The target was a pyridoxamine 5'-phosphate oxidase N-terminal domain-containing protein from Chloroflexota. Its binding site was a largely helical surface where acidic side chains lay among nonpolar ones, and the binder was a 122-residue nanobody. All structures and binding effects were predicted by computation, and none was measured experimentally.

Target sequence: MAKLDTVEIKQLLKEPIISTITTMRPDGTPHMTPVWHFVRGDKILVGVEEKSVKARNVRENTTVALCVVANESPQRWALVNGTAKLTHHEVTDVVTEVSMHYVRGEEEGKAYVEKVLSELEFVLLEITPTSIVGFDGLD

Starting nanobody: EVQVVESGGGLVQPGGSLRLSCAASGFTFGSGPLVIGWYRQAPGNQHERVAIIFKSGYTVYPDSVKGRFTISRDNAKNTGYLQMNSLKSEDTAVYYCATLVQLGPRDFRFYWGQGTQVTVSS

In silico complex, binder last:
Amino acid sequence: MAKLDTVEIKQLLKEPIISTITTMRPDGTPHMTPVWHFVRGDKILVGVEEKSVKARNVRENTTVALCVVANESPQRWALVNGTAKLTHHEVTDVVTEVSMHYVRGEEEGKAYVEKVLSELEFVLLEITPTSIVGFDGLD
Amino acid sequence: EVQVVESGGGLVQPGGSLRLSCAASGFTFGSGPLVIGWYRQAPGNQHERVAIIFKSGYTVYPDSVKGRFTISRDNAKNTGYLQMNSLKSEDTAVYYCATLVQLGPRDFRFYWGQGTQVTVSS
């Protein structure tokens, strides 16, 4: 049974589970891609490449949705609806934090962070949630 | 050149405490480490991540040390600390500090210290 914004649903959003973000194309159709997200305060941050479709879409339409599903029993999920804006504020620090949050394996994690920070130009999608619904596996 | 130096290792009885320090220096770009992490390796094992602290102060611990180990940092001194409490024999290992440092606009690297031995024994 879907629930609103419980402590358990907020905790699920802090776990390193790959999420899916939806941004809106200029023609109104959705663009859905997997992302790593990072909760900071009441915001959800997503690092994306500066020239990505996600970044272009948000510049034109701030409407976003983010969904996470934990593949376990009972399954837990969260759907965040919100608006996003682009910012470069602390982008290197946030990309580092989110990458270290998600990457598994010691040597793989270190190599990944060095590579992406050195090779890619990032911008942050700063998501302000307007609603959060989900299932925390407790009933 | 960037240098990372650990200190504070030693021999301690089970249940005891130690505080490790990790000093980073030699930066020519940026304002110091983005990440300070502690890792450990016992003979025959892979490196185990035991604590990470980001420049923001956000910390991460595995379950094996959560509640017993506390990482902190002093950004003005580019130094990280690992407070290890309630030590157990399975905590015996060489402890390494690793730091992520920006060397230029598009140059980021991890630097490791040489390690400091921690031995928990009666």

Numbering ran sequentially along each chain, without an antibody scheme. The site mainly spanned target residues T92 to E121. The nanobody's CDR1 loop touched target T92, CDR2 lay over target T96, E97 and M100, CDR3 reached along the stretch from target K110 to E121, and the framework met target E106 and K110. Each nanobody variant was compared with the baseline, the best design up to that point.

## Variant 1: R106G

R106G, in CDR3, was predicted to be strongly deleterious. The arginine had formed a salt bridge with target E121, and with glycine no reliable binding pose emerged. Both the lost charge pair and a more flexible loop may have contributed.

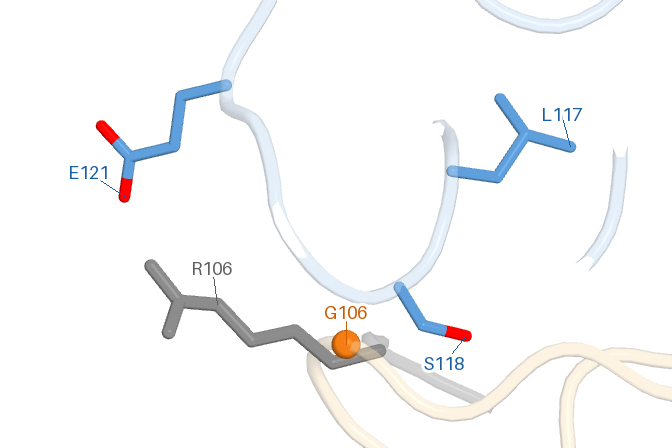
R106G near target L117, S118 and E121, with the old side chain in gray, the new residue in orange and target residues in blue. Throughout, dashed lines are the polar contacts of just the one model drawn; the text counts only contacts that most of the models share.

## Variant 2: F54Y

The CDR2 mutation F54Y was predicted to weaken binding. Phenylalanine had rested against target T96, E97 and M100, whereas tyrosine kept the first two and exchanged M100 for target D93. The added hydroxyl probably drew the ring away from a favorable nonpolar partner.

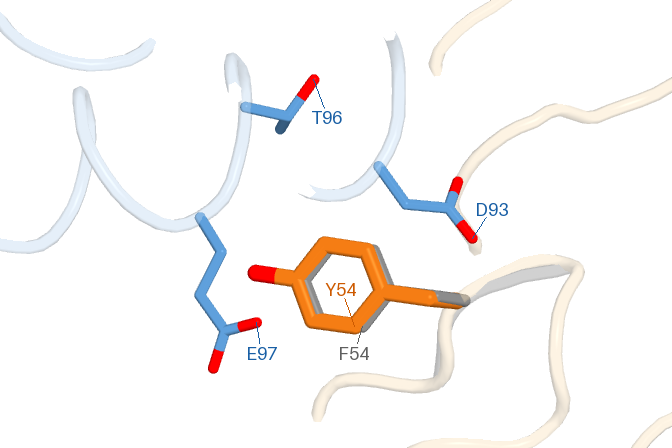
F54Y with target D93, T96 and E97, the old binder superimposed on the new pose.

## Variant 3: F108D and F110E

Together, F108D and F110E in CDR3 were predicted to weaken binding greatly. Binder F108 had covered target T92 and L117, while binder F110 had lain against target M100, K110, V113 and E114. The variant could not be placed with confidence. Carboxylates presumably suited this partly nonpolar, already acidic surface poorly, although their separate effects were unresolved.

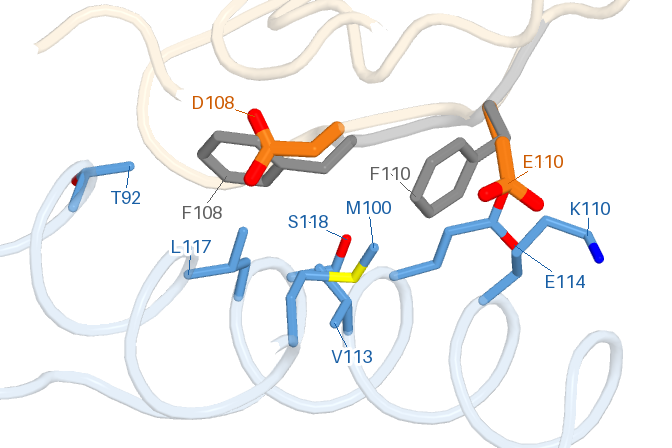
F108D and F110E overlaid on the earlier pose, with target T92, M100, K110, V113, E114, L117 and S118.

## Variant 4: F110S

A large loss of binding was predicted for F110S. Phenylalanine had combined side-chain packing with a backbone hydrogen bond to target E114, and serine left no dependable pose. Since serine could in principle make the same backbone bond, the missing ring was the likelier cause.

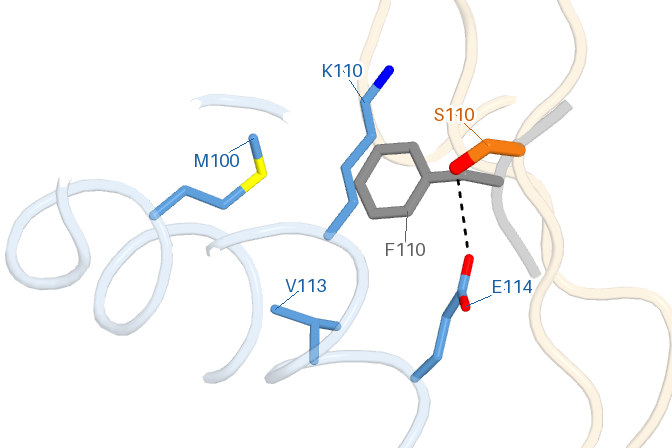
F110S among target M100, K110, V113 and E114.

## Variant 5: I52T and F110V

Pairing I52T in CDR2 with F110V was predicted to be highly deleterious. Binder I52 had only grazed target M100, whereas binder F110 had packed against it, and the variant's placement was uncertain. Valine may have been too short to replace the ring, but a cost from threonine could not be excluded.

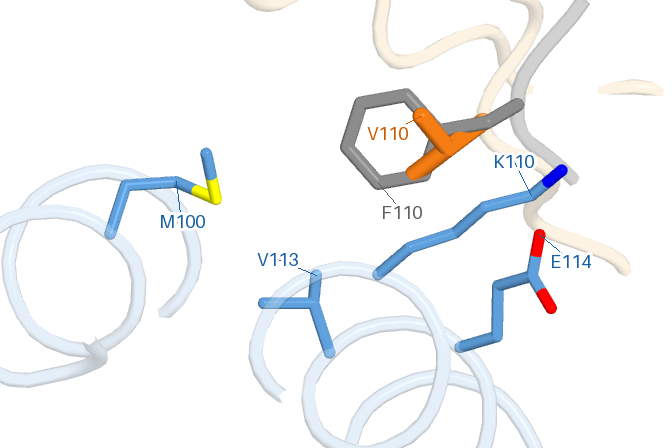
F110V with target M100, K110, V113 and E114.

## Variant 6: R106L

R106L was predicted to weaken binding sharply. Leucine could not reproduce the salt bridge to target E121, and no convincing complex formed in the model. Because a bulky residue fared like glycine, the position appeared to need arginine's charge or polar reach.

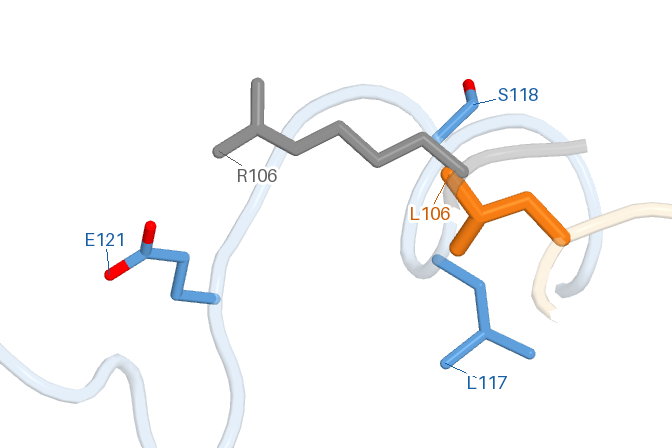
R106L beside target L117, S118 and E121.

## Variant 7: L100K

The prediction for L100K, in CDR3, was strongly deleterious. Leucine had only brushed target T96, V113, E114 and L117, yet lysine gave no trustworthy pose. Those light contacts hardly explained the loss, though burying a charge in a sheltered space might have done so.

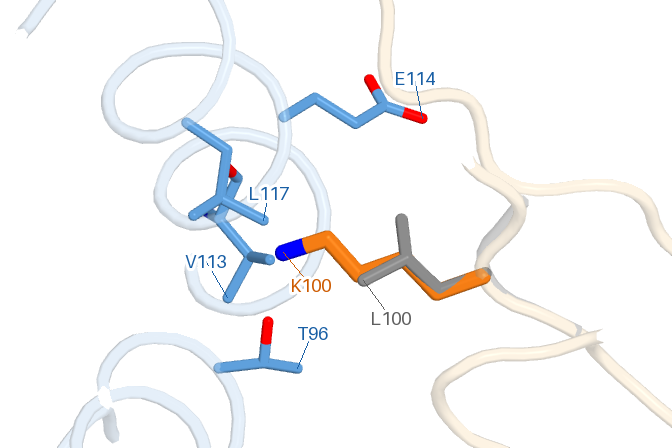
L100K overlaid on the earlier pose, with target T96, V113, E114 and L117.

## Variant 8: Y58N

Y58N, in CDR2, was predicted to strengthen binding. Tyrosine had leaned on target F38, while asparagine instead lay against target E97 and hydrogen-bonded to it. A compact amide donor plausibly suited that carboxylate. Elsewhere, binder V35 and R49 gained packing with target M100 and E106, respectively, while binder F54 lost target T96 and binder F110 lost target V113. This variant replaced the starting design as the baseline.

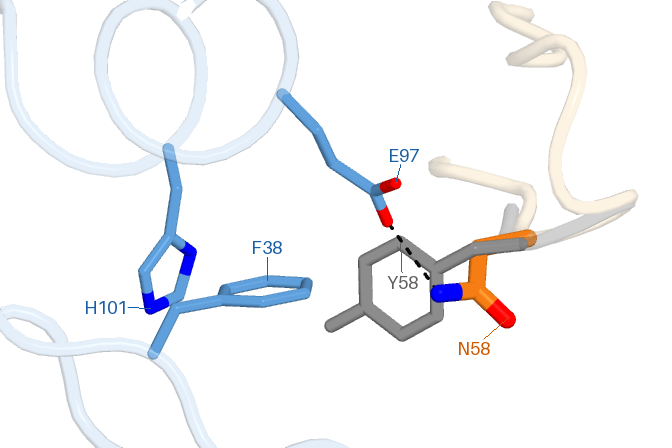
Y58N with target F38, E97 and H101.

## Variant 9: K55R and V60Y

The CDR2 pair K55R and V60Y was predicted to be beneficial. Lysine had simply touched target D93, and arginine added a salt bridge to that contact. Valine had lacked a stable partner, whereas tyrosine reached target E97 with a hydrogen bond. Binder I52 also settled against target M100, and binder F54 regained target T96. Better pairing with the acidic helix probably helped, though neither mutation could be credited alone. Both joined Y58N in the baseline.

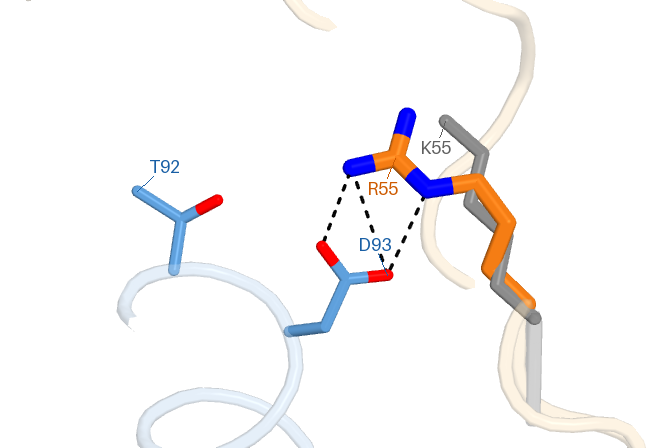
K55R beside target T92 and D93.

## Variant 10: P105R

In CDR3, P105R was predicted to be neutral. Proline had made no persistent contact, and arginine formed a salt bridge with target E121. That glutamate already paired with binder R106, so another cation may have added little. The mutation was not retained.

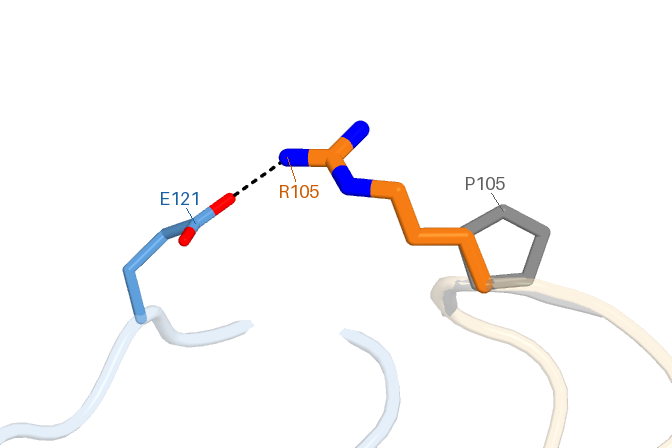
P105R with target E121.

## Variant 11: F29Y

F29Y, in CDR1, left predicted binding essentially unchanged. Neither ring engaged the target steadily, consistent with a position outside the interface, and the baseline kept phenylalanine.

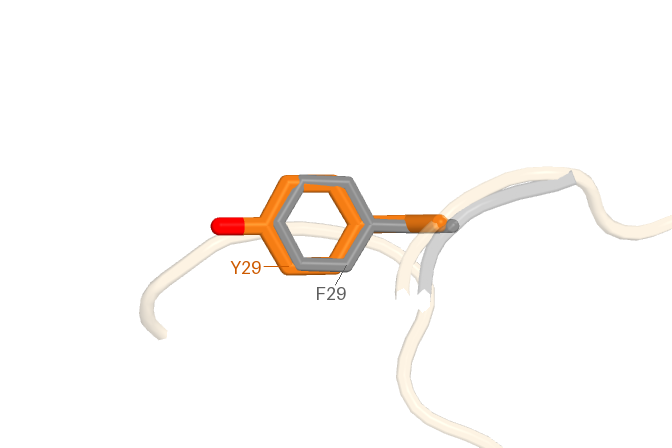
F29Y, with no target residue close enough to be drawn.

## Variant 12: V35L

A neutral effect was predicted for V35L in CDR1. Both side chains contacted target M100. Binder L34 gained contact with target T96, but binder I52 and F110 lost theirs with target M100, suggesting that the larger residue merely redistributed packing. Valine stayed in the baseline.

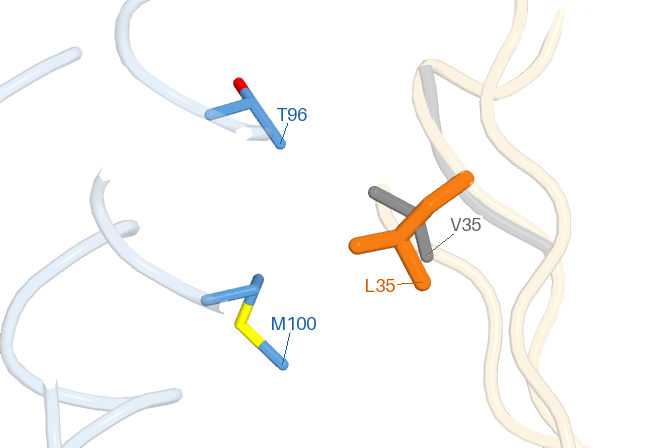
V35L near target T96 and M100.

## Variant 13: L100G and F110E

Combining L100G with F110E was predicted to be severely deleterious. The pair removed leucine's glancing contacts and the ring that had met target M100, K110 and E114, leaving no well-defined pose. Lost nonpolar bulk and repulsion from target E114 were plausible causes that could not be separated.

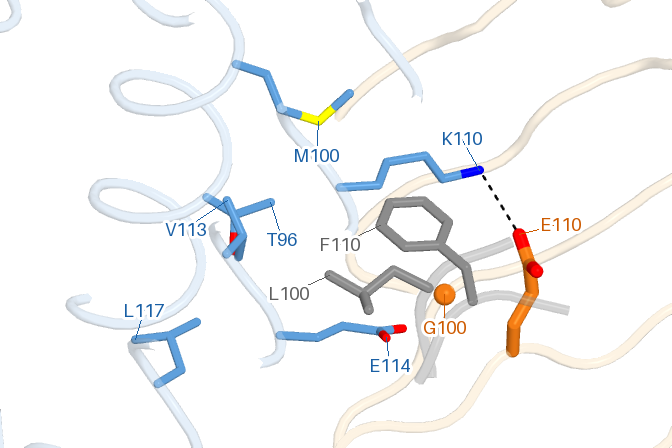
L100G and F110E with target T96, M100, K110, V113, E114 and L117.

## Variant 14: Y60R

Y60R was predicted to be neutral. Tyrosine's hydrogen bond to target E97 gave way to one from arginine to the backbone of target M100, along with packing against target H101. The new contacts apparently compensated for the old one, and the baseline stood.

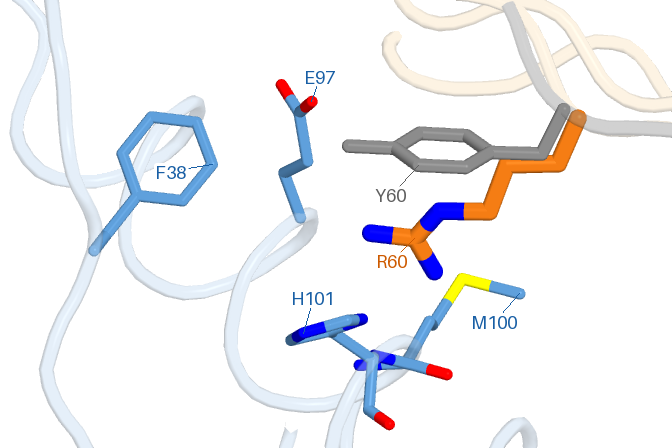
Y60R among target F38, E97, M100 and H101.

## Variant 15: F110D

F110D was predicted to weaken binding. Aspartate kept the backbone bond to target E114 and formed a salt bridge with target K110, but it lost target M100 and brought a like charge near E114. Target K110 also gained a hydrogen bond from binder Y39 and lost contact with binder W112. The salt bridge may have made this loss milder than that with serine, although the baselines differed.

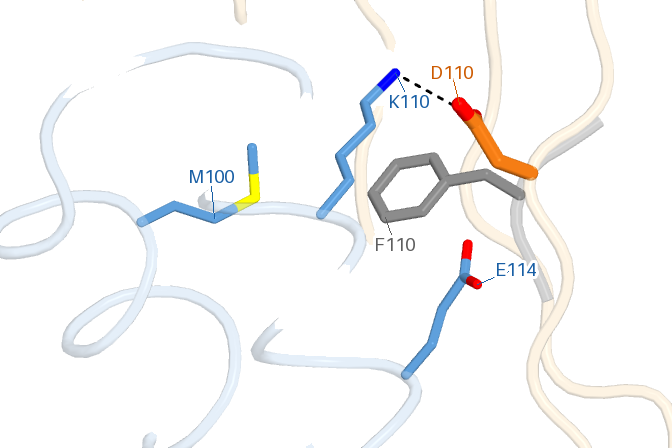
F110D with target M100, K110 and E114.

## Variant 16: F108L

F108L was predicted to weaken binding greatly. Leucine contacted target T92 and L117 just as phenylalanine had, and binder L34 gained contact with target D93. The contacts therefore did not explain the result, though the ring's breadth or shape may have mattered.

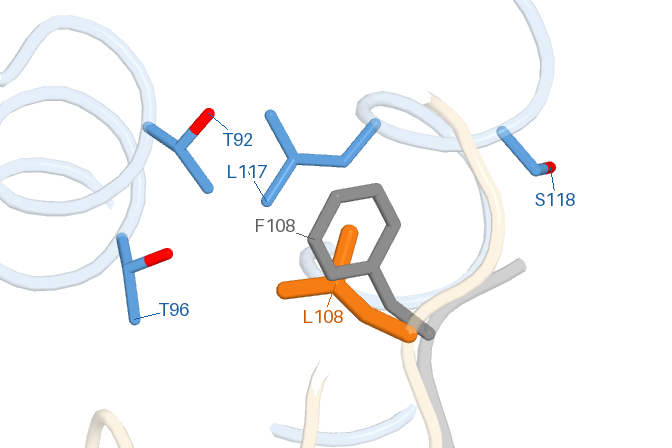
F108L near target T92, T96, L117 and S118.

## Variant 17: R55K and Y60F

The reversion R55K, combined with Y60F, was predicted to be deleterious. Lysine lost the salt bridge and only skimmed target D93, while phenylalanine lacked the hydroxyl that had bonded to target E97. Binder F54 also lost target T96. The result supported a role for these polar contacts without showing which mattered more.

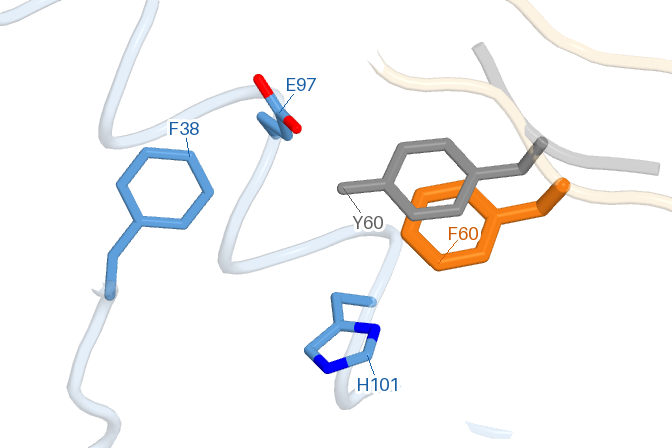
Y60F with target F38, E97 and H101.

## The resulting design

The best design was variant 9, carrying K55R, Y58N and V60Y. It was predicted to bind far better than the starting nanobody, and its interface was modelled with confidence.

Final sequence: EVQVVESGGGLVQPGGSLRLSCAASGFTFGSGPLVIGWYRQAPGNQHERVAIIFRSGNTYYPDSVKGRFTISRDNAKNTGYLQMNSLKSEDTAVYYCATLVQLGPRDFRFYWGQGTQVTVSS

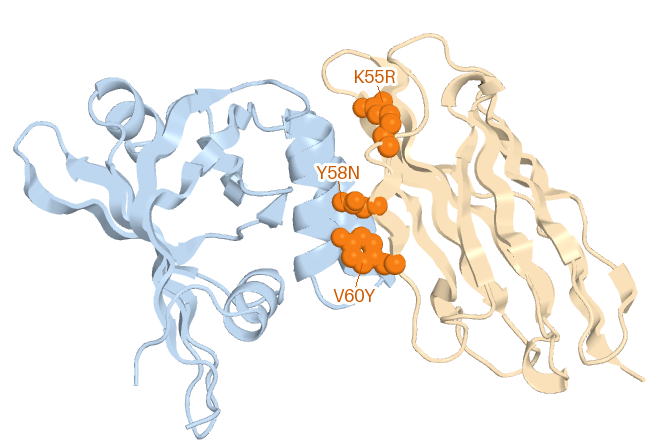
The whole final complex, with the target in pale blue, the binder in pale orange and the side chains changed by K55R, Y58N and V60Y as orange spheres.

The predictions favored a binder whose CDR3 kept phenylalanines at 108 and 110 against the target's helices, arginine at 106 for target E121, and leucine at 100. In CDR2 they favored phenylalanine at 54, beside target M100, surrounded by polar partners for the acids: arginine at 55 for target D93, and S56 and N58 for target E97. Binder position 60 accepted either tyrosine or arginine, both long hydrogen-bond donors. Framework Y39, R49 and W112 completed the interface at target E106 and K110 but were never varied.

The predictions disfavored smaller or acidic replacements for the CDR3 rings, glycine or leucine at binder position 106, lysine at 100 and an added hydroxyl at 54. An extra cation at 105 or more bulk at 35 brought no expected gain. Overall, they favored preserving the aromatic packing while supplying hydrogen-bond and charge partners to target D93 and E97.